A lone tyrosine stood among arginines, glutamates and aliphatic side chains on a patch of helix and strand in the target, an ABM domain-containing protein from Actinomycetes. The binder was a nanobody (VHH), and each candidate was made from the current lead and compared with it. All structures and outcomes here were predicted by computation, and none was tested experimentally.

Target sequence: MLLVCGFTVPDAETAEFTAQANRSIELLTAQQGCQRALLGHSADEPTQWVLTVEFASVVAYRRAMSPFDVREHVIPFLSRGEAAAYEVVADATDGHVQQHTSVIATDAATVRPSDASGPATPRP

Starting nanobody: QLQLVESGGGLVQAGGSLRLSCTASGSIYLMGWFRQGPGKEREFVAYIFLDDDDTYYADSVKGRFTISRDNAKNTLYLQMNSLKSEDTAVYYCAATIGEFPAFFVWGKGTRVTVSS

Predicted complex (target, then binder):
């Protein structure tokens, strides 16, 4: 699960913004299933910032937003920007791409055969 | 589709009180109030989670403002007491759809002016 939040921050407010962002990063990355957070400053547009936060799963993302400290500090911070959440469908390391089956997209009114999709391989 | 309609703004003298209302249509997980003062960025005021009624306030309004809701009318309120000139702003209702709090829908705003 990938959370992406873009911000427009006036230069005069950079110190206050980064302090609030660092607080939010600390709280989020302390949560179980939060894997990484990156705060980026745009190379092209000095007022543009982006926060990215990686979670192990959709469940990890939802649980990370439940603790009191996160709800108190992080949610108001994210509301300063334009946030969107994405299910990670592929990742790559050292040129090796791994695909992931989407969980969210299976709830859409997509063309899926009614009972034809049962798993062919039992785990045990 | 989520739609938000604010009301209750107006002119009030310092030390006075005002109650804002926001009526929502749709399934809502989180509702709140934000404000934008003259020449300032939009800032957090208060929000409430609709599943457990947990509330959160900005430090600048703690003890003076109270967020509440009426479940029967699907309506959010902001009671503003001991108003100061610094509270002059356009007040926006905001809400999230589902359990993804990064997905805000905003109302059109209601203007509050606090005179000295």
């Amino acid at each position: 699960m990938l959370l992406v939040c873009g911000f427009t921050v006036p230069d005069a407010e950079t110190a206050e913004f980064t302090a609030q962002a660092n607080r939010s990063i600390e709280l989020l990355t302390a949560q179980q299933g939060c894997q990484r957070a990156l705060l980026g400053h745009s190379a092209d547009e000095p007022t543009q910032w982006v926060l990215t936060v990686e979670f192990a799963s959709v469940v990890a993302y939802r649980r990370a937003m439940s603790p009191f400290d996160v709800r108190e500090h992080v949610i108001p911070f994210l509301s300063r920007g334009e946030a969107a959440a994405y299910e990670v469908v592929a990742d790559a390391t050292d040129g090796h791409v791994q695909q992931h089956t989407s969980v969210i997209a299976t709830d859409a009114a997509t063309v899926r055969p009614s009972d034809a999709s049962g798993p062919a391989t039992p785990r045990p | 589709q989520l739609q938000l309609v604010e009301s209750g703004g107006g002119l009030v003298q310092a030390g006075g009180s005002l109650r804002l209302s926001c009526t929502a249509s749709g399934s809502i997980y989180l509702m709140g109030w934000f404000r934008q003062g003259p020449g300032k960025e939009r800032e957090f005021v208060a929000y409430i989670f609709l599943d457990d009624d947990d509330t959160y306030y900005a430090d600048s309004v703690k003890g003076r403002f109270t967020i509440s809701r009426d479940n029967a009318k699907n309506t959010l309120y902001l009671q503003m007491n001991s108003l100061k000139s610094e509270d002059t702003a356009v007040y926006y209702c905001a809400a999230t759809i589902g359990e993804f709090p990064a997905f805000f829908v905003w109302g059109k705003g209601t203007r509050v002016t606090v005179s000295s």

Residues were numbered sequentially along each chain, without an antibody numbering scheme.

## Candidate 1: F100N

Replacing F100 in the nanobody's CDR3 loop with asparagine lowered predicted affinity. A large aromatic ring gave way to a small polar amide, but neither this candidate nor the starting design could be placed reliably on the target, so no contact explained the loss.

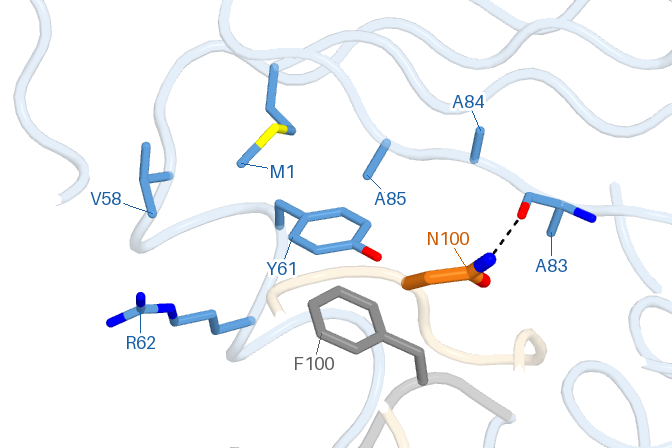
F100N, with the old side chain in gray, the new one in orange and target residues, including Y61, R62 and A85, in blue. Here and below, any dashes link polar atoms that lie close in one sampled model; the text counts only contacts that most of the models share.

## Candidate 2: F49Y+D52W

The pair F49Y+D52W, in the CDR2 region, was predicted to be deleterious. It added a hydroxyl to one ring and exchanged an acid for a bulky indole. The binding mode remained uncertain, and the effects of the two substitutions could not be separated.

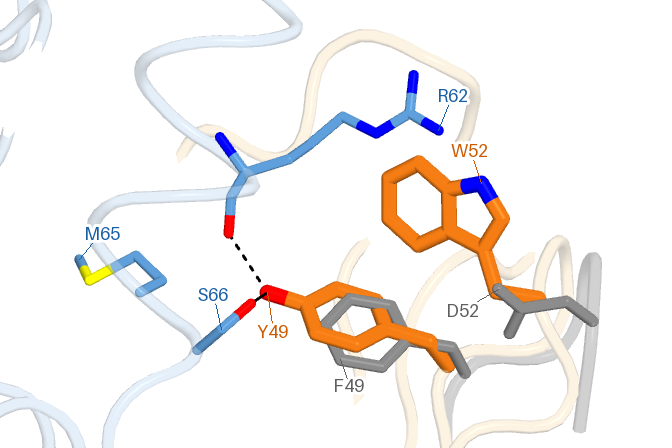
F49Y+D52W near target R62, M65 and S66, with the old binder laid onto the new pose.

## Candidate 3: Y29F

Predicted binding was reduced by Y29F, which removed the hydroxyl from a CDR1 tyrosine. With no dependable model of either complex, there was no telling whether that hydroxyl had a partner.

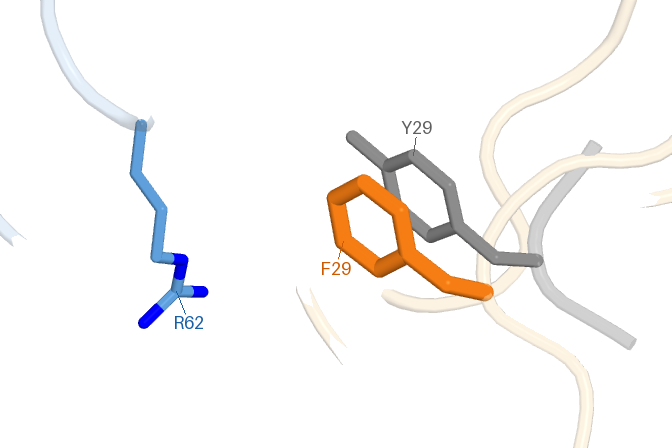
Y29F beside target R62.

## Candidate 4: F49L

F49L was computed to be unfavorable. Leucine kept the position hydrophobic while giving up the flat ring, but the nanobody's placement was again too doubtful to supply a reason.

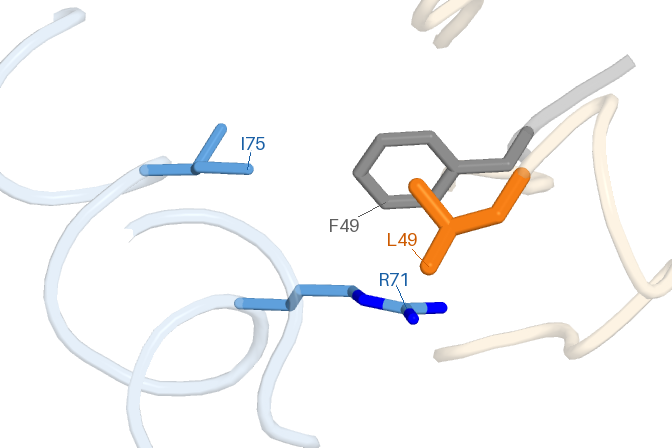
F49L with target R71 and I75.

## Candidate 5: F100R

Predicted affinity was lower with F100R, which put a long, positively charged side chain into CDR3. No trustworthy contacts were available to interpret, and the starting design remained the current lead.

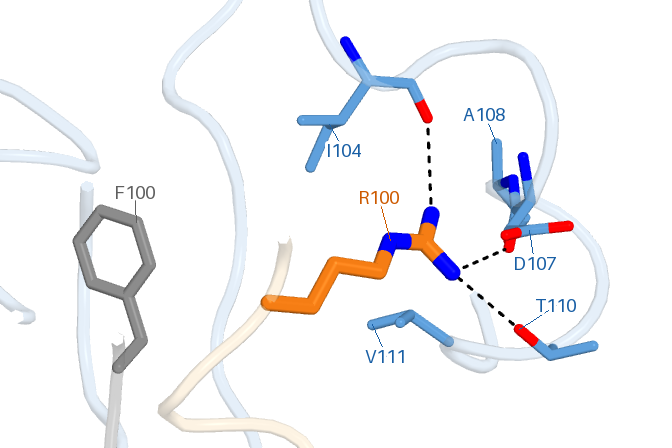
F100R near target I104, D107 and V111, with the old binder superposed on the new pose.

## Candidate 6: E99D+F103V

Shortening two CDR3 side chains through E99D+F103V was predicted to be beneficial. The nanobody now took up a well-defined position. Its D99 lay against target R62 and formed a salt bridge with it, while V103 rested on the target's strand residues A83 and A84.

Alanines present a shallow hydrophobic surface, which a compact valine may fit more easily than phenylalanine, and aspartate holds its charge closer to the loop than glutamate does. Either change could have mattered, and both were carried forward.

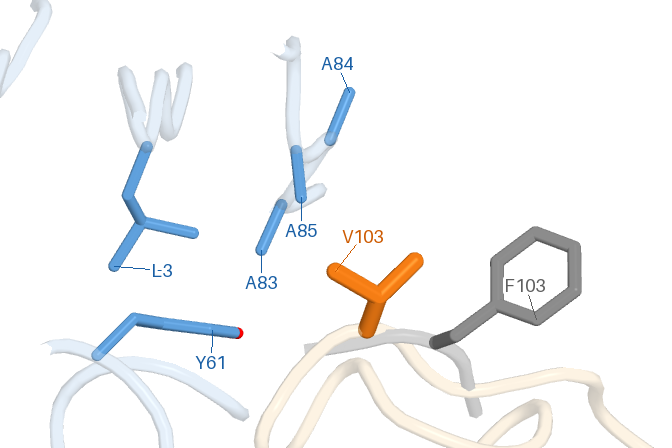
F103V among target L3, Y61, A83, A84 and A85.

## Candidate 7: D52E

D52E left predicted binding essentially unchanged. In the current lead, CDR2 residue D52 formed a salt bridge with target R71. The longer glutamate only grazed that arginine, but the nanobody's neighboring D51 took up a salt bridge with it, suggesting that the acids in this loop could cover for one another. The substitution was not kept.

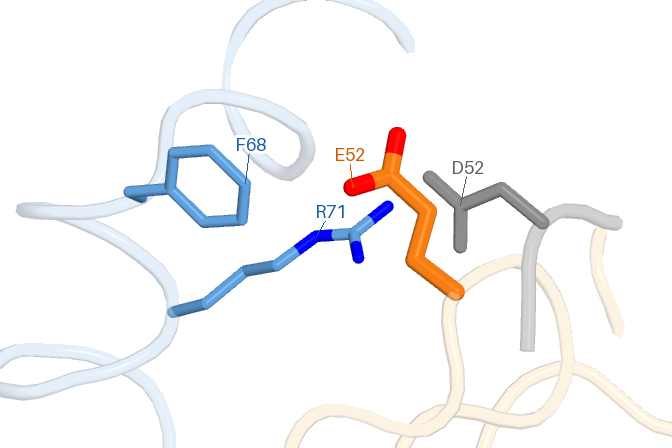
D52E beside target F68 and R71.

## Candidate 8: Y29F

Tried on the current lead, Y29F was predicted to be neutral. Tyrosine had only brushed target S66, and phenylalanine made similarly faint contact with M65 and S66. The hydroxyl apparently contributed little in this arrangement, and Y29 stayed.

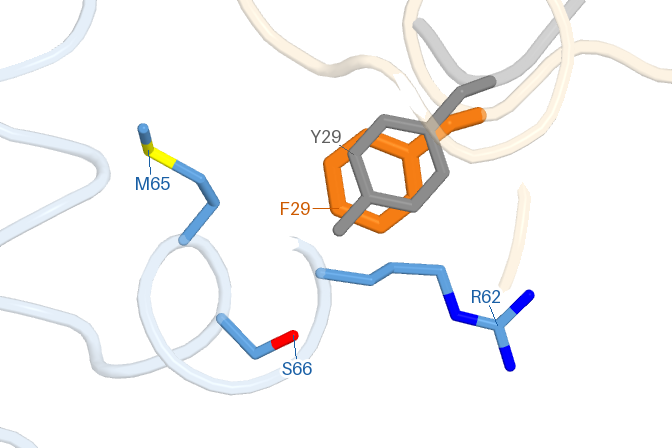
Y29F with target R62, M65 and S66.

## Candidate 9: V103Y

V103Y was predicted to destabilize the complex severely. Valine had sat against target A83 and A84, whereas with tyrosine the nanobody no longer had a reliable placement. The earlier designs bearing phenylalanine here had also lacked one, so a plausible reading was that an aromatic ring was too large for the space over the strand.

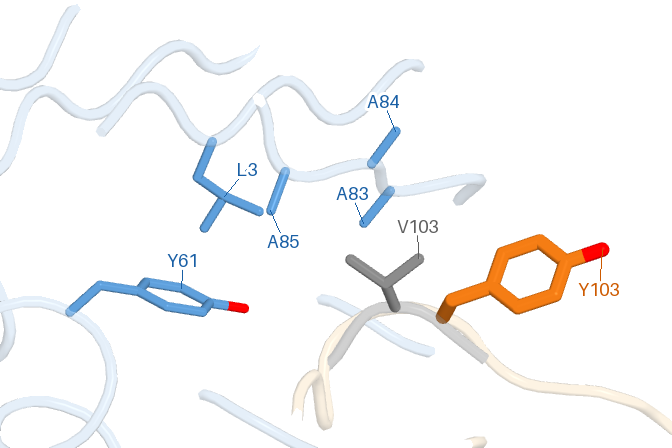
V103Y near target L3, Y61, A83 and A84.

## Candidate 10: F49L

In the current lead, F49L lowered predicted affinity. The phenylalanine had lain against target R71 and I75, and with leucine the binding mode became uncertain. A flat ring can cover both an arginine side chain and an adjacent aliphatic group, which the smaller, branched leucine may have been unable to do.

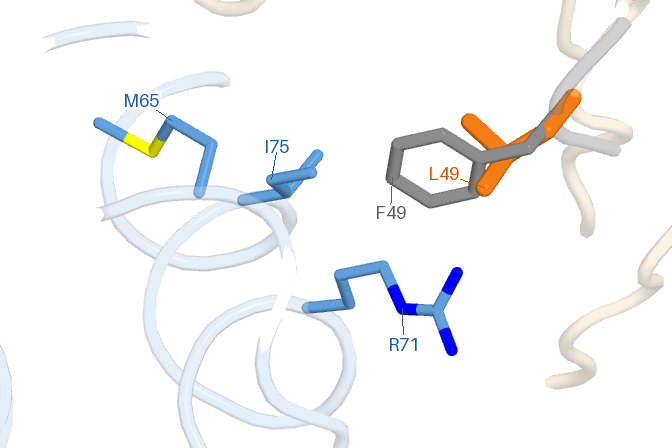
F49L alongside target M65, R71 and I75.

## Candidate 11: G98P

Predicted affinity was much higher with G98P in CDR3. Glycine had made no consistent contact with the target, and proline only skimmed target R62, so direct contact hardly explained the gain.

The interface shifted elsewhere. Nanobody Y29, R42 and Y47 gained hydrogen bonds to the backbone of target M65, S79 and E72, respectively. Meanwhile F49 left target I75, F100 left target Y61, and P101 lost its backbone hydrogen bond to Y61. Proline restricts a backbone that glycine leaves flexible, and it may have held CDR3 in a shape that seated the whole nanobody better. This candidate became the current lead.

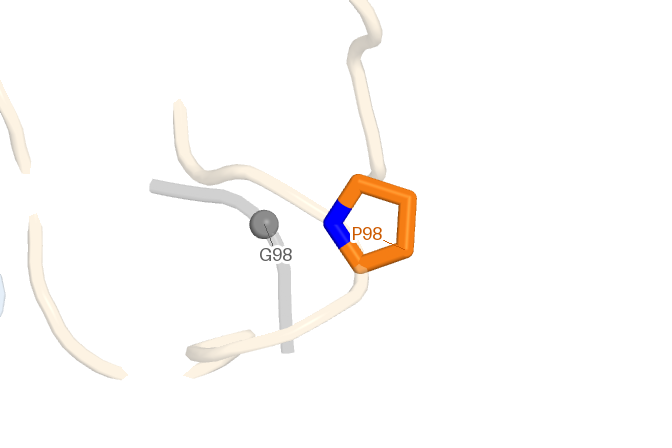
G98P, with no target residue near enough to be drawn.

## Candidate 12: Y29F

With P98 in place, Y29F made no appreciable difference to predicted binding. The tyrosine had both leaned on target M65 and hydrogen-bonded to its backbone, and phenylalanine kept only the packing. A hydrogen bond can be worth little when water would serve its partners equally well, which may have applied here. The current lead kept its tyrosine.

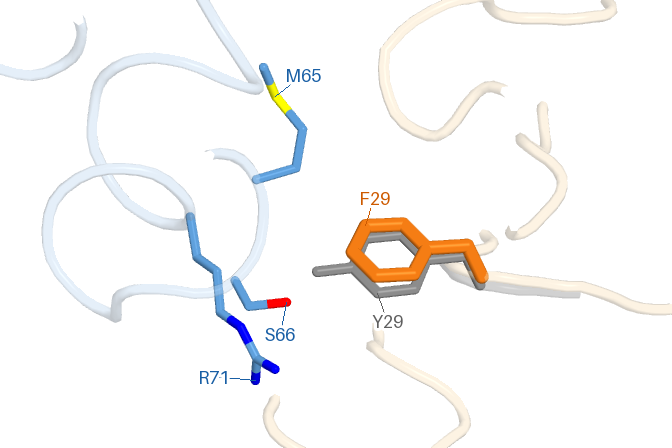
Y29F near target M65, S66 and R71.

## Candidate 13: F49D

F49D was computed to be highly unfavorable. The ring had rested against target R71, and although aspartate might in principle pair with that arginine, no credible binding mode emerged. Together with the leucine result, this suggested that the position needed a broad packing surface more than a complementary charge.

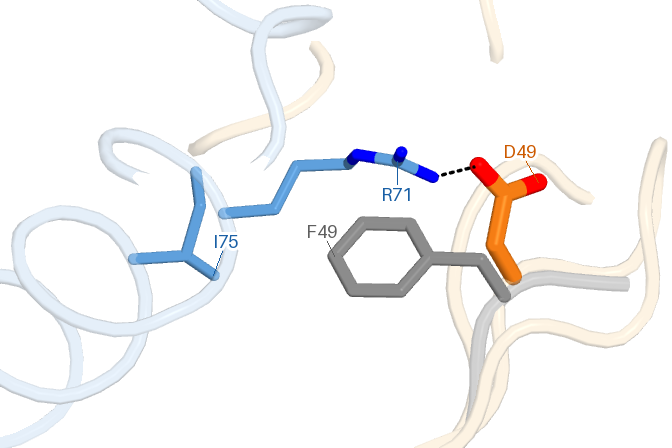
F49D with target R71 and I75.

## Candidate 14: F100N

Predicted binding improved when F100N was made in the current lead. Phenylalanine had been in contact with target A85, and asparagine instead formed a hydrogen bond with target Y61. A small amide with a polar partner may have suited this spot better than a large ring on an alanine.

The same substitution had been predicted to be deleterious in the starting design, so its value depended on the rest of CDR3. This time it was carried forward.

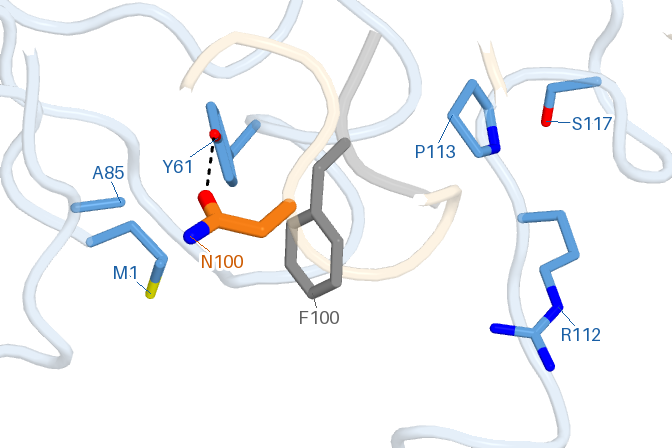
F100N among target residues including M1, Y61 and A85.

## Candidate 15: L30Y+F49Q

L30Y+F49Q sharply reduced predicted binding. In CDR1, L30 had touched target I75, and tyrosine reached both I75 and R71. Glutamine at position 49, however, kept only a trace of the ring's contact with R71.

Elsewhere, nanobody F104 gained contact with target I75, while F44, Y47 and D54 lost their packing against target P76, I75 and F68, respectively. The result agreed with the other replacements of F49, although the bulkier residue at position 30 could also have displaced its neighbors.

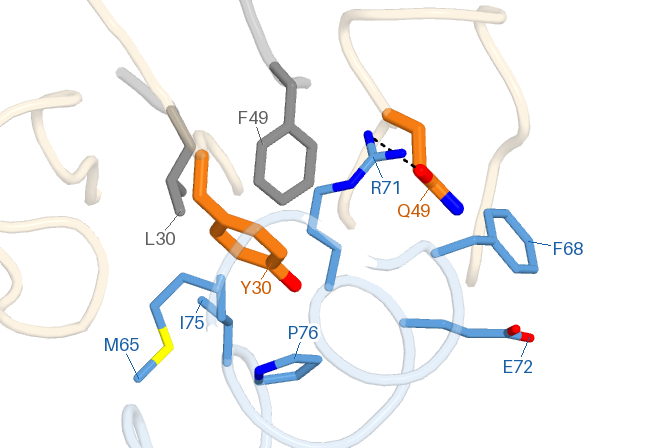
L30Y+F49Q with target residues including F68, R71, I75 and P76.

## Candidate 16: L30D+N100G

The combination L30D+N100G was predicted to be strongly deleterious. It removed the leucine that met target I75 and the amide that bonded to target Y61, and the complex could no longer be modelled with confidence. A charge beside isoleucine would be costly to bury, and glycine could have loosened CDR3, but neither effect was isolated.

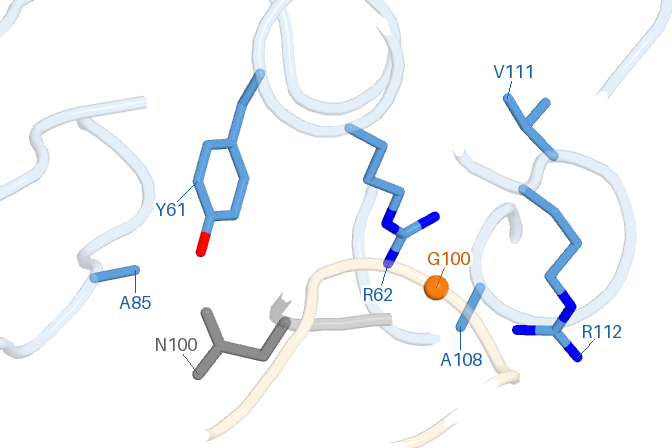
N100G near target Y61, R62 and A85, with the variant laid onto the earlier design's pose.

## Candidate 17: D52M+F104L

Predicted affinity stayed about level with D52M+F104L. Position 52 traded its salt bridge to target R71 for nonpolar contact with F68, and leucine at 104 lay against target S79 as phenylalanine had. Nanobody Y29 also gained a hydrogen bond to R71, and F34 and F49 reached target I75. These additions may have offset the lost bridge, or the bridge may have been dispensable. Neither substitution was retained.

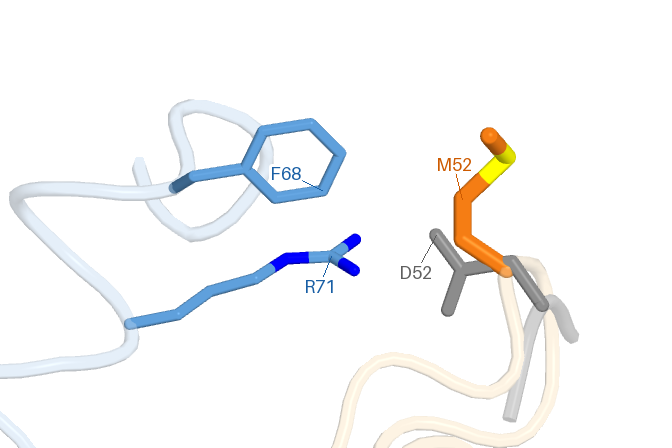
D52M beside target F68 and R71.

## Candidate 18: Y29D+P101F

Y29D+P101F gave far lower predicted affinity. Y29 had packed and hydrogen-bonded at target M65, and P101 had nestled among target Y61, R62 and M65, but the candidate had no clear docking position. Phenylalanine may have crowded that niche or altered the turn of CDR3. The new negative charge at position 29 could also have contributed.

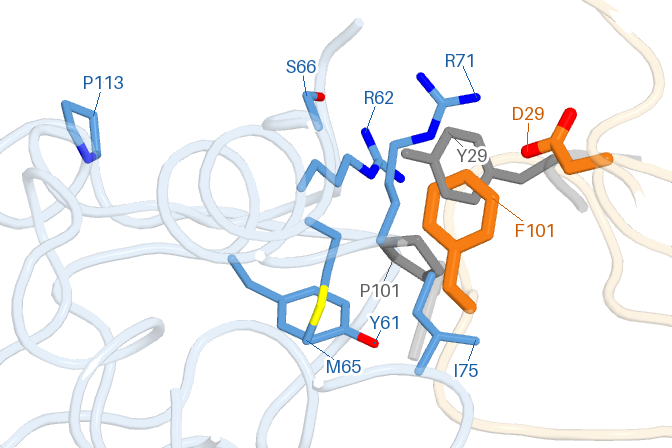
Y29D+P101F with target residues including Y61, R62, M65 and S66.

## Candidate 19: Y29Q+D52K

Y29Q+D52K was predicted to be neutral. Glutamine gave up the tyrosine's interactions with target M65 and made only glancing contact with R71. Lysine at 52 lost the salt bridge to R71 and lay against target F68, a contact its long hydrocarbon stem could support.

Nanobody F49 gained contact with target I75, and F104 with I75 and L78, while A102 moved off target M65. That even a charge reversal was tolerated in this pair suggested that position 52 was permissive. The current lead stayed as it was.

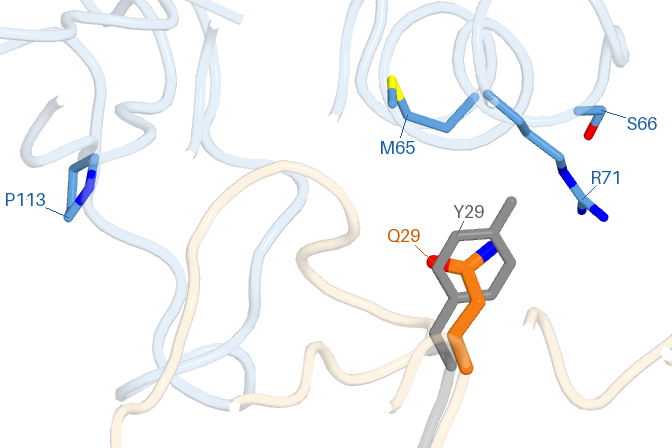
Y29Q near target M65, S66 and R71.

## The final design and what the target favored

The best design overall was candidate 14, which carried G98P+E99D+F100N+F103V. Its predicted affinity was much higher than that of the starting nanobody, and its interface was modelled with confidence.

Final sequence: QLQLVESGGGLVQAGGSLRLSCTASGSIYLMGWFRQGPGKEREFVAYIFLDDDDTYYADSVKGRFTISRDNAKNTLYLQMNSLKSEDTAVYYCAATIPDNPAVFVWGKGTRVTVSS

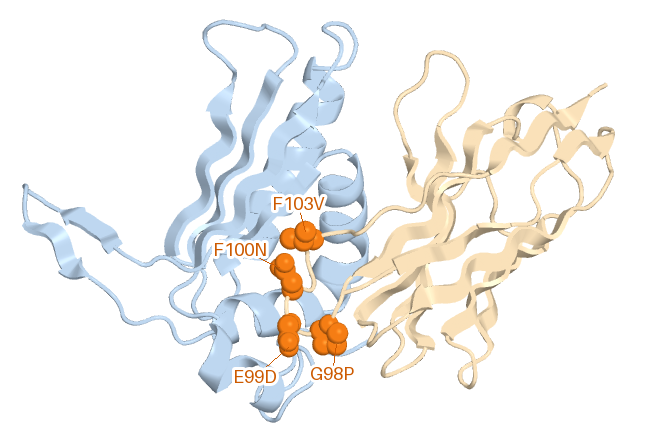
The final complex, with the target in pale blue, the nanobody in pale orange and the side chains of G98P+E99D+F100N+F103V as orange spheres.

The predictions favored a compact, conformationally restricted CDR3 against the target's Y61, R62 and M65 and the nearby alanine-rich strand. Proline at 98 gave a large predicted gain with almost no contact of its own. D99 paired with target R62, and N100 hydrogen-bonded to Y61, though asparagine helped only after the loop had otherwise changed. P101 and A102 fitted against Y61 and M65, and a small hydrophobic valine at 103 covered target A83 and A84.

Around target R71 and I75, the favored arrangement had phenylalanine at nanobody position 49 and leucine at 30, although leucine was only ever replaced alongside another residue. Nanobody D51, D52 and D54 formed salt bridges with R71. Framework residues that were never varied extended the modelled interface, with Y47 on target I75, F44 on P76, and E41 and R42 paired with R80 and E82.

Positions 29 and 52 accepted several side chains without a predicted gain, so a visible hydrogen bond or salt bridge was not necessarily an essential one. The predictions argued most directly against an aromatic ring at 103 and against replacing F49. They also disfavored the paired changes that placed aspartate at 29 or 30, tyrosine at 30, glycine at 100 or phenylalanine at 101.